The target is a DUF4286 domain-containing protein from Cytophagales. Its binding site is a stretch of beta sheet with adjoining loops and part of a helix, met here by a 72-residue minibinder.

Target sequence: MILYNVTVAIEKTVEEDWKVWMRDIHIPEVMATGAFVEHKFFRVMKEEEESSSYSIQYFAENHSKLQTYLGQHAPGLQQKAGDAFPGKFAAFRTLLQEVE

Starting binder: SHSKAMKLFLRGYEKWKDNPVIGEALKLMMEMGAVSESMLESLLDKPEYEGLSDEEAADKLTKDFIKKYMLN

Backbone model:
């Protein structure tokens, strides 16, 4: 199993709207690509005055499924996020491989 | 301690640390060990870095890193 983890810092001024958009639109669109069999959506338990941080975890069965997602779907979906919340978030990605 | 590449990155980070989303995301990424020397070296190896002072290189490196890894 490969974990595609996206960590997002989001401005508190749009956090509630962003969470709704994530749950109702973005995560469903990512899952609809067929690349991932499961997802989890966590808030980082850290208090900051102007931002909140989140982890969105997508689980791919193998590296080939993840590479297809990154090559064919991720650019368009990332562009949609940037268009929906311009200048309101920053994100980074980490890839984790399940240990037997 | 830190390599030259990482010292330049940390110097450039000082100008971003108070940005509420970029500064926080950079901090979390560094805390997770997700900023590698190879990521930084791939940027520093570009010809646009030739002749830059350490201050200019630090500013450009951190800006280029944010653009490549964090704004999408």
């Amino acid at each position: 199993m490969i974990l595609y983890n996206v960590t997002v810092a989001i401005e508190k001024t749009v956090e509630e709207d962003w969470k709704v958009w994530m749950r109702d639109i973005h995560i469903p669109e990512v899952m609809a690509t067929g690349a991932f069999v499961e997802h989890k959506f966590f808030r980082v338990m850290k208090e900051e005055e102007e931002s909140s941080s989140y982890s969105i975890q997508y689980f791919a069965e193998n590296h080939s499924k993840l590479q297809t997602y990154l090559g064919q779907h991720a650019p368009g979906l990332q562009q949609k996020a940037g268009d929906a919340f311009p200048g309101k978030f920053a994100a980074f990605r980490t890839l984790l491989q399940e240990v037997e | 301690s830190h390599s030259k590449a990482m010292k330049l990155f940390l110097r450039g980070y000082e100008k971003w640390k108070d940005n509420p989303v970029i500064g926080e995301a950079l901090k979390l990424m560094m805390e997770m060990g997700a900023v590698s020397e190879s990521m930084l070296e791939s940027l520093l190896d570009k010809p646009e870095y030739e002749g830059l002072s350490d201050e200019e290189a630090a500013d450009k490196l951190t800006k280029d890193f944010i653009k490549k890894y964090m704004l999408n």

The binder's second helix lies across target Ala9, Ala90 and Phe92, and its C-terminal tail runs beside target Ala91 and Arg93. All structures and outcomes here are computed rather than measured, so real binding may differ. Each candidate is made from the best design so far, the template, which changes only where I say so.

The first candidate changes Leu28 to Glu in helix 2, where the leucine rests against target Phe92. As far as binding goes, this is predicted to be highly detrimental. No reliable bound arrangement emerges, plausibly because a charged group is costly to bury beside an aromatic ring.

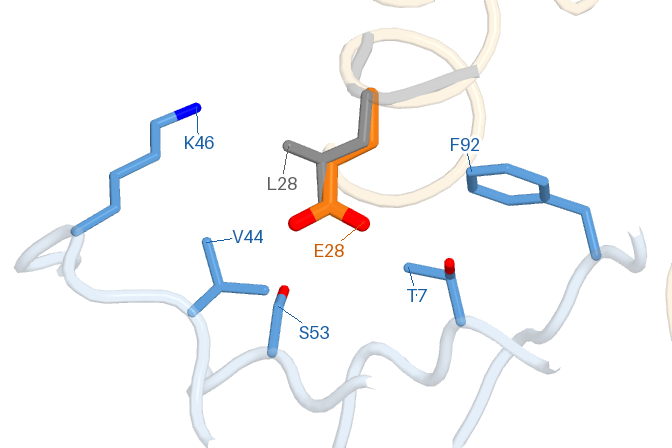
Leu28 to Glu near target Thr7, Lys46 and Phe92, with the old side chain gray, the new one orange and target residues blue. Throughout, dashed lines are the polar contacts of just the one model drawn; the description keeps to bonds found in a majority of the models.

Next come Met29 to Tyr in helix 2 and Met70 to Val in the tail. Both methionines touch target Phe92, and Met70 shares a backbone hydrogen bond with target Ala91. Predicted binding after these replacements is much weaker. The binder cannot be placed with confidence; the tyrosine may crowd the interface, but either change could be responsible.

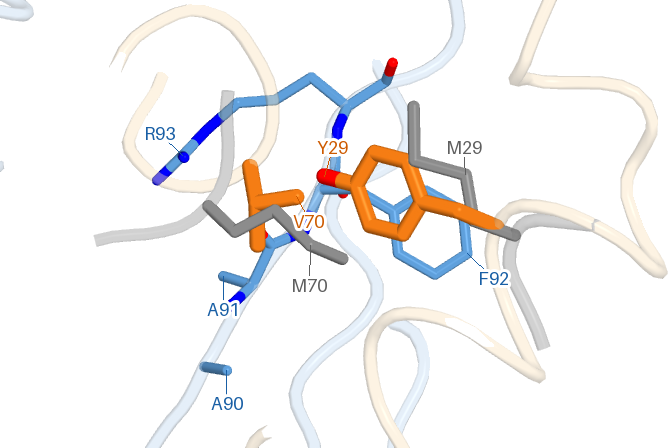
Met29 to Tyr and Met70 to Val, with target Ala90 through Arg93.

Asn72 to Leu alters the binder's last residue, which contacts target Gln78 and hydrogen-bonds through its backbone to target Arg93. Binding is expected to be better than the template's, and this candidate becomes the template. Leu72 settles on target Ala90, a likely fit for a nonpolar side chain. The tail also shifts: binder Leu71 meets target Gln78 and takes over the Ala91 backbone bond from Met70, which loses its packing against Phe92.

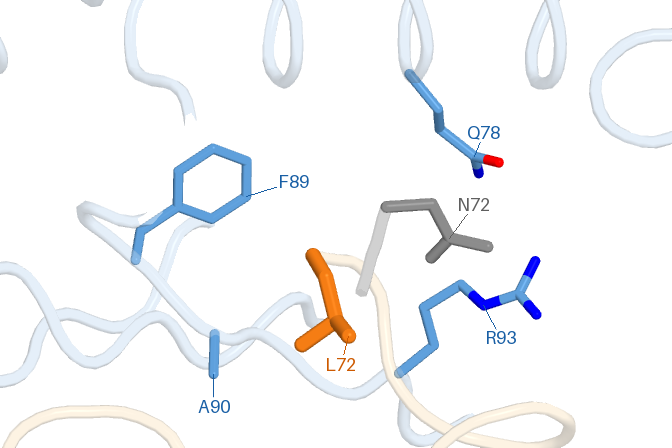
Asn72 to Leu, with target Gln78, Phe89, Ala90 and Arg93.

Glu24 to Met in helix 2 is paired with Ala34 to Lys in a loop. Glu24 touches target Ala9, forms a salt bridge with target Lys46 and sits against the like-charged target Glu48, while Ala34 only grazes Phe92. Applied to the template, the pair is predicted to disfavor binding. Met24 keeps the Ala9 and Glu48 contacts, and Lys34 brushes target Phe92 through Thr94. The cost could come from losing the salt bridge with no polar substitute, or from putting lysine near Arg93.

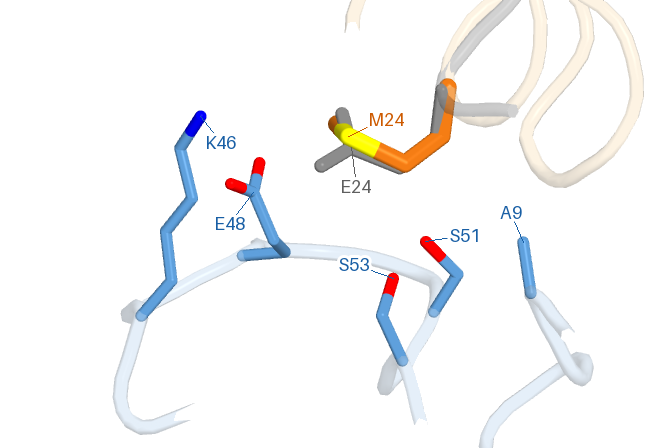
Glu24 to Met, with target Ala9, Lys46 and Glu48.

Leu28 to Tyr puts a ring in place of the leucine that leans on target Phe92. I'd flag this one as probably far looser than the template, going by the prediction. It yields no trustworthy complex. Taken with the glutamate result, that suggests a space suited to a medium-sized, fully nonpolar side chain.

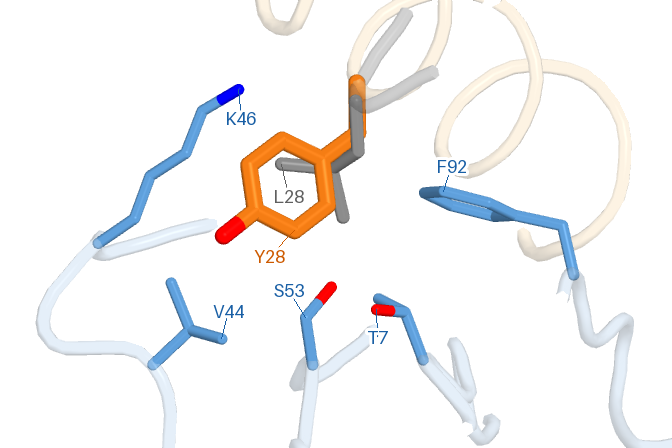
Leu28 to Tyr, with target Thr7, Val44 and Phe92.

Glu31 to Pro replaces a helix 2 residue that forms a salt bridge with target Lys46. Modelled with the target, the variant seems a much weaker binder. Its placement is uncertain; proline removes the charge and, lacking a backbone NH, probably disrupts the helix too.

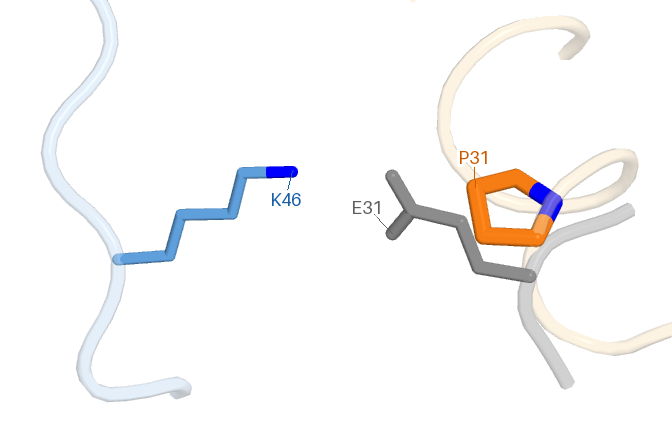
Glu31 to Pro, with target Lys46.

Another candidate combines Glu24 to Thr with Met70 to Leu. Glu24 lies among target Ala9, Lys46 and Glu48, and Met70 now only skims target Ala90 and Ala91. For binding, the combination is computed to be beneficial, and both replacements enter the template. Thr24 keeps the Ala9 contact and hydrogen-bonds to target Ser51, while Leu70 stays peripheral. The new bond and relief from Glu48 repulsion may outweigh the lost salt bridge, though neither replacement is tested alone.

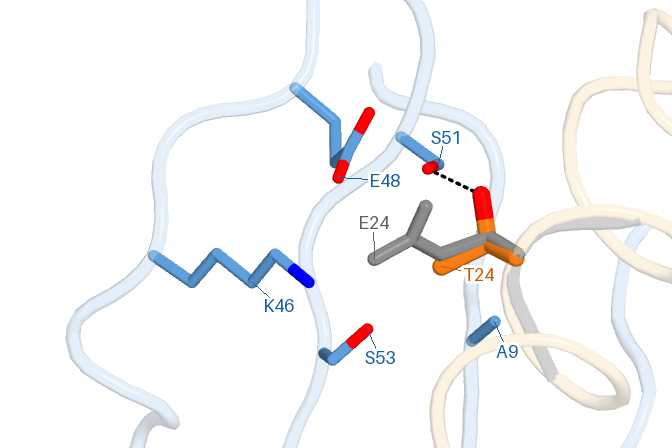
Glu24 to Thr, with target Ala9, Lys46, Glu48 and Ser51.

Met29 to Ile comes with Leu71 to Ala. Met29 contacts target Phe92, and Leu71 lies against target Gln78, Ala91 and Arg93. Binding afterwards is predicted to be weaker. Ile29 still reaches Phe92, but Ala71 retains only the backbone bond to Ala91. Lost tail packing and a beta-branched residue in the helix are both plausible causes.

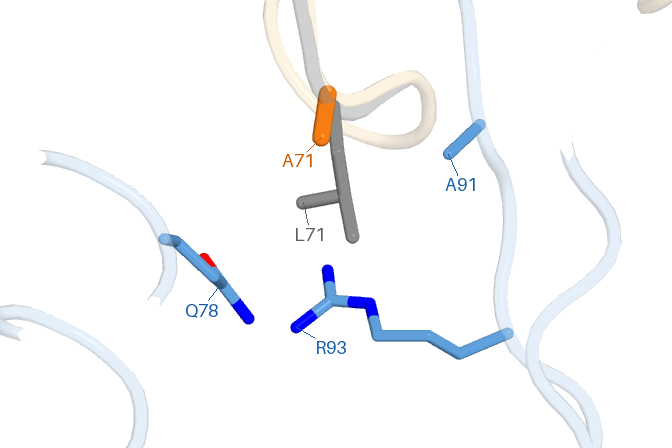
Leu71 to Ala, with target Gln78, Ala91 and Arg93.

Met32 to Ile in helix 2 is tried with Tyr69 to Leu in helix 4. Met32 sits on target Phe92, whereas Tyr69 hardly reaches target Ala91 and Phe92. Modelled binding is far worse than the template's. Ile32 stays on Phe92, but Leu69 takes the Ala91 backbone bond from Leu71, and Leu72 meets target Trp18 and Ala81. This rearranged tail may fit less well, although the two replacements cannot be judged separately.

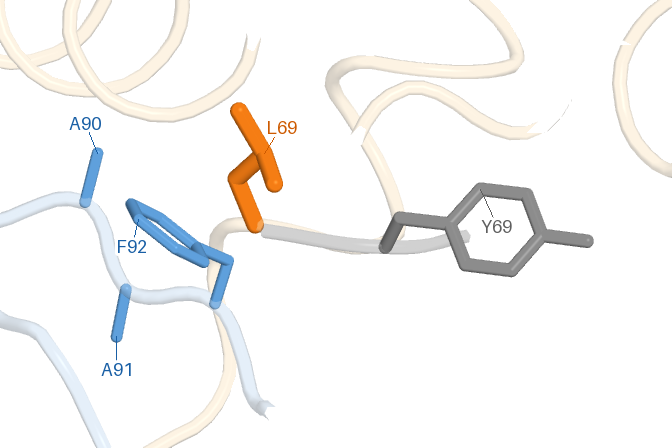
Tyr69 to Leu, with target Ala90, Ala91 and Phe92.

Leu71 to Glu puts a charge where the tail touches target Gln78, Ala91 and Arg93. On the template, it is predicted to be about binding-neutral. Glu71 keeps the backbone bond and the Gln78 and Ala91 contacts, adds target Phe89 and forms a salt bridge with Arg93. Those gains may just offset the cost of stripping water from the carboxylate.

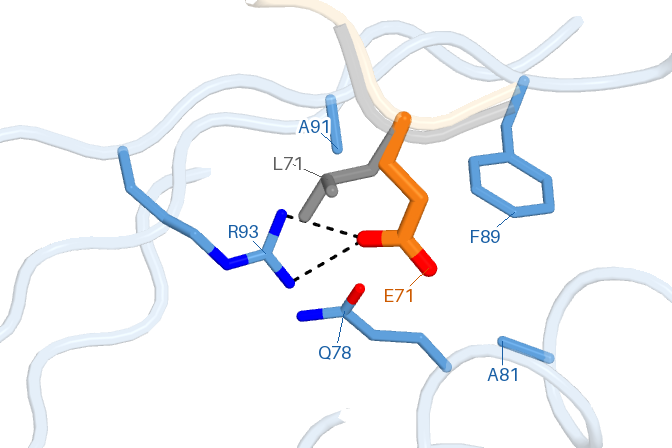
Leu71 to Glu, with target Gln78, Phe89, Ala91 and Arg93.

Leu71 to Phe offers the leucine's same three target neighbors an aromatic ring. The prediction marks it as probably indistinguishable from the template. All three contacts and the backbone bond persist, so the extra bulk apparently fits without adding much.

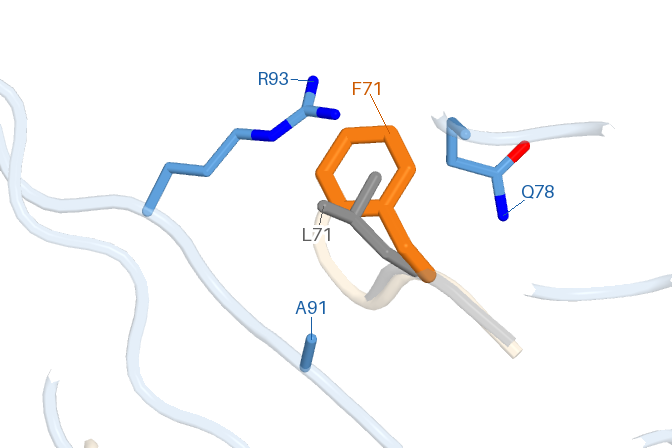
Leu71 to Phe, with target Gln78, Ala91 and Arg93.

Ala25 to Gly removes a helix 2 methyl group that sits against target Ala90. In the modelled complex, this variant looks like a far weaker binder. Gly25 makes only glancing contact with target Ala9 and Phe92. It likely leaves a gap and makes the helix less stable.

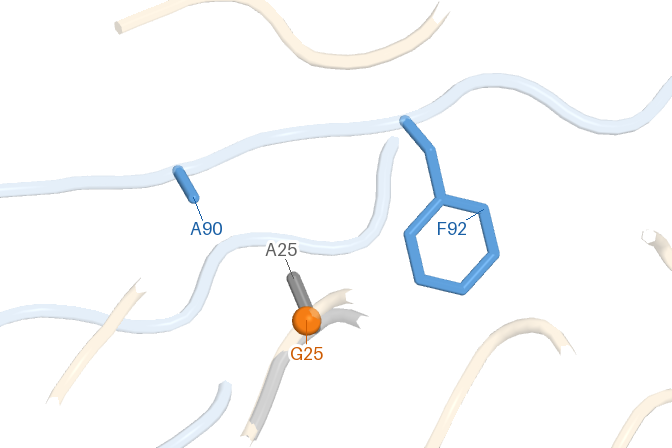
Ala25 to Gly, with target Ala90 and Phe92.

Val21 to Tyr changes a helix 2 residue nestled among target Ala9, Ile10, Glu11, Lys88, Phe89 and Ala90. Where binding is concerned, the expected effect is strongly detrimental. Tyr21 hydrogen-bonds to the backbone of target Gly87 but loses Ile10, and binder Pro20 comes off Glu11. The ring is probably too large to seat as valine does.

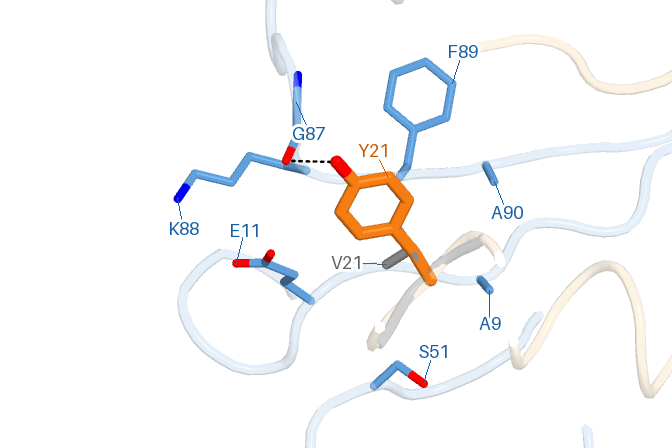
Val21 to Tyr, with target Ala9, Glu11 and Gly87 through Ala90.

Glu31 to Asp shortens the partner of target Lys46, while Leu72 to Asn restores the original residue in place of the leucine on target Ala90. Computed binding after the pair is weaker. Asp31 has no lasting target contact, Asn72 hydrogen-bonds to target Arg93, and binder Leu71 loses its Gln78 contact and Ala91 backbone bond. Both the missing salt bridge and the altered tail may contribute.

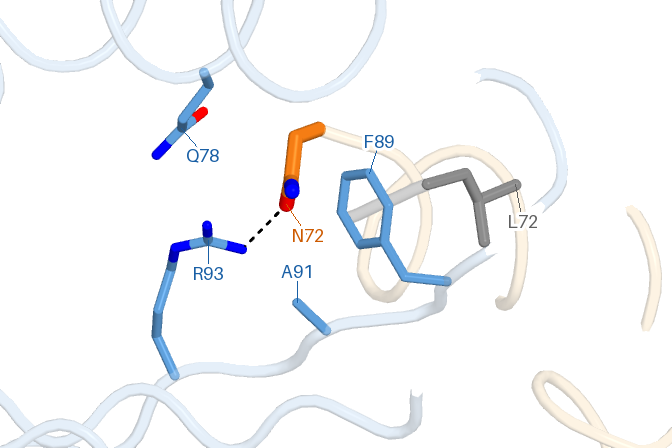
Leu72 to Asn, with target Gln78, Phe89, Ala91 and Arg93.

Met29 to Val shortens one of the side chains on target Phe92. Binding is predicted to be worse than the template's. Val29 still touches the ring, so the contacts alone don't explain this; methionine's reach or its greater helix preference may matter.

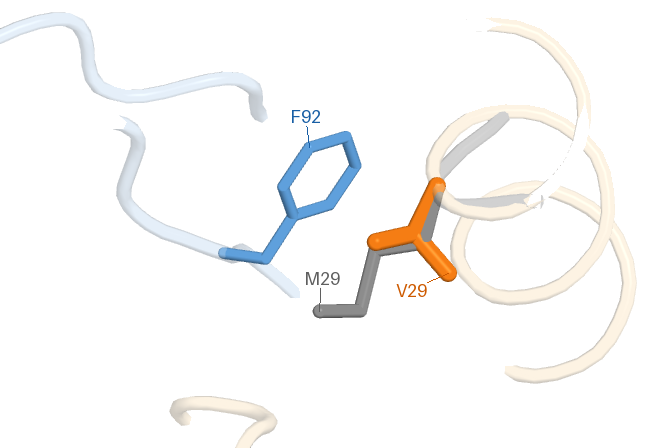
Met29 to Val, with target Phe92.

Ala25 to Trp is combined with Tyr69 to Leu. Ala25 faces target Ala90, and Tyr69 lightly brushes target Ala91 and Phe92. Applied to the template, these are expected to disfavor binding heavily. No dependable bound structure results. Tryptophan probably cannot fit under the helix, though Leu69 may share the blame.

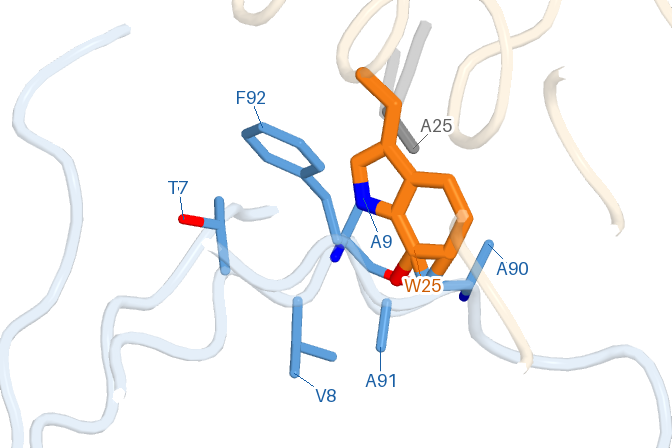
Ala25 to Trp, with target Thr7 through Ala9 and Ala90 through Phe92.

Ala25 to Leu tries a more modest enlargement over target Ala90. It registers in the prediction as probably much looser than the template. Leu25 reaches target Thr7, Ala9 and Ala90 through Phe92, but binder Leu28 loses Phe92. The added contacts may simply reflect a side chain propping the helix off the sheet.

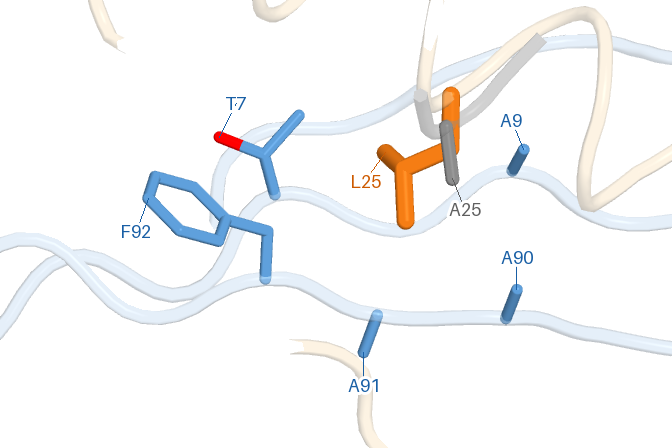
Ala25 to Leu, with target Thr7, Ala9, Ala90 and Phe92.

Met29 to Glu swaps the methionine on target Phe92 for a charged side chain of similar length. The variant, modelled in complex, appears to bind more weakly. Glu29 keeps the contact, as valine does, which suggests that how well the side chain covers the ring matters more than merely reaching it.

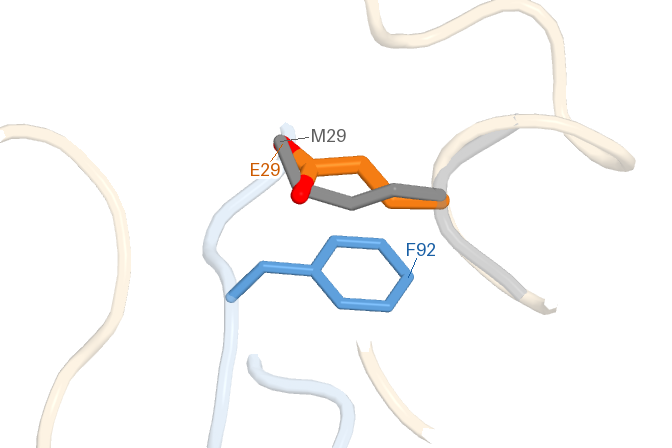
Met29 to Glu, with target Phe92.

The best design overall carries Glu24 to Thr, Met70 to Leu and Asn72 to Leu. It is predicted to bind better than the starting design, with a confidently modelled interface.

Final binder: SHSKAMKLFLRGYEKWKDNPVIGTALKLMMEMGAVSESMLESLLDKPEYEGLSDEEAADKLTKDFIKKYLLL

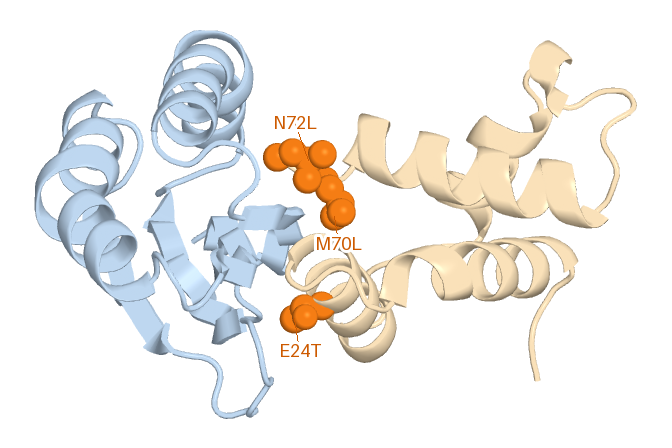
The whole final complex, with the target pale blue, the binder pale orange and the changed side chains Thr24, Leu70 and Leu72 as orange spheres.

For this target, the predictions favor a helix fitted closely to the sheet, with compact Val21 between the target's Ala9 and Phe89 segments and Ala25 over target Ala90. Around target Phe92 they favor nonpolar side chains: leucine at binder position 28, methionine at 29 and, on less direct evidence, methionine at 32. At the polar edge, binder Thr24 pairs with target Ser51 and binder Glu31 with target Lys46, though neither interaction is cleanly isolated.

In the tail, the predictions favor leucine at 72 and a backbone bond from position 71 to target Ala91, with leucine, phenylalanine and glutamate about equally acceptable at 71. They argue against a large ring at 21, shrinking or enlarging Ala25, glutamate or tyrosine at 28, valine or glutamate at 29, and proline at 31 in the binding helix.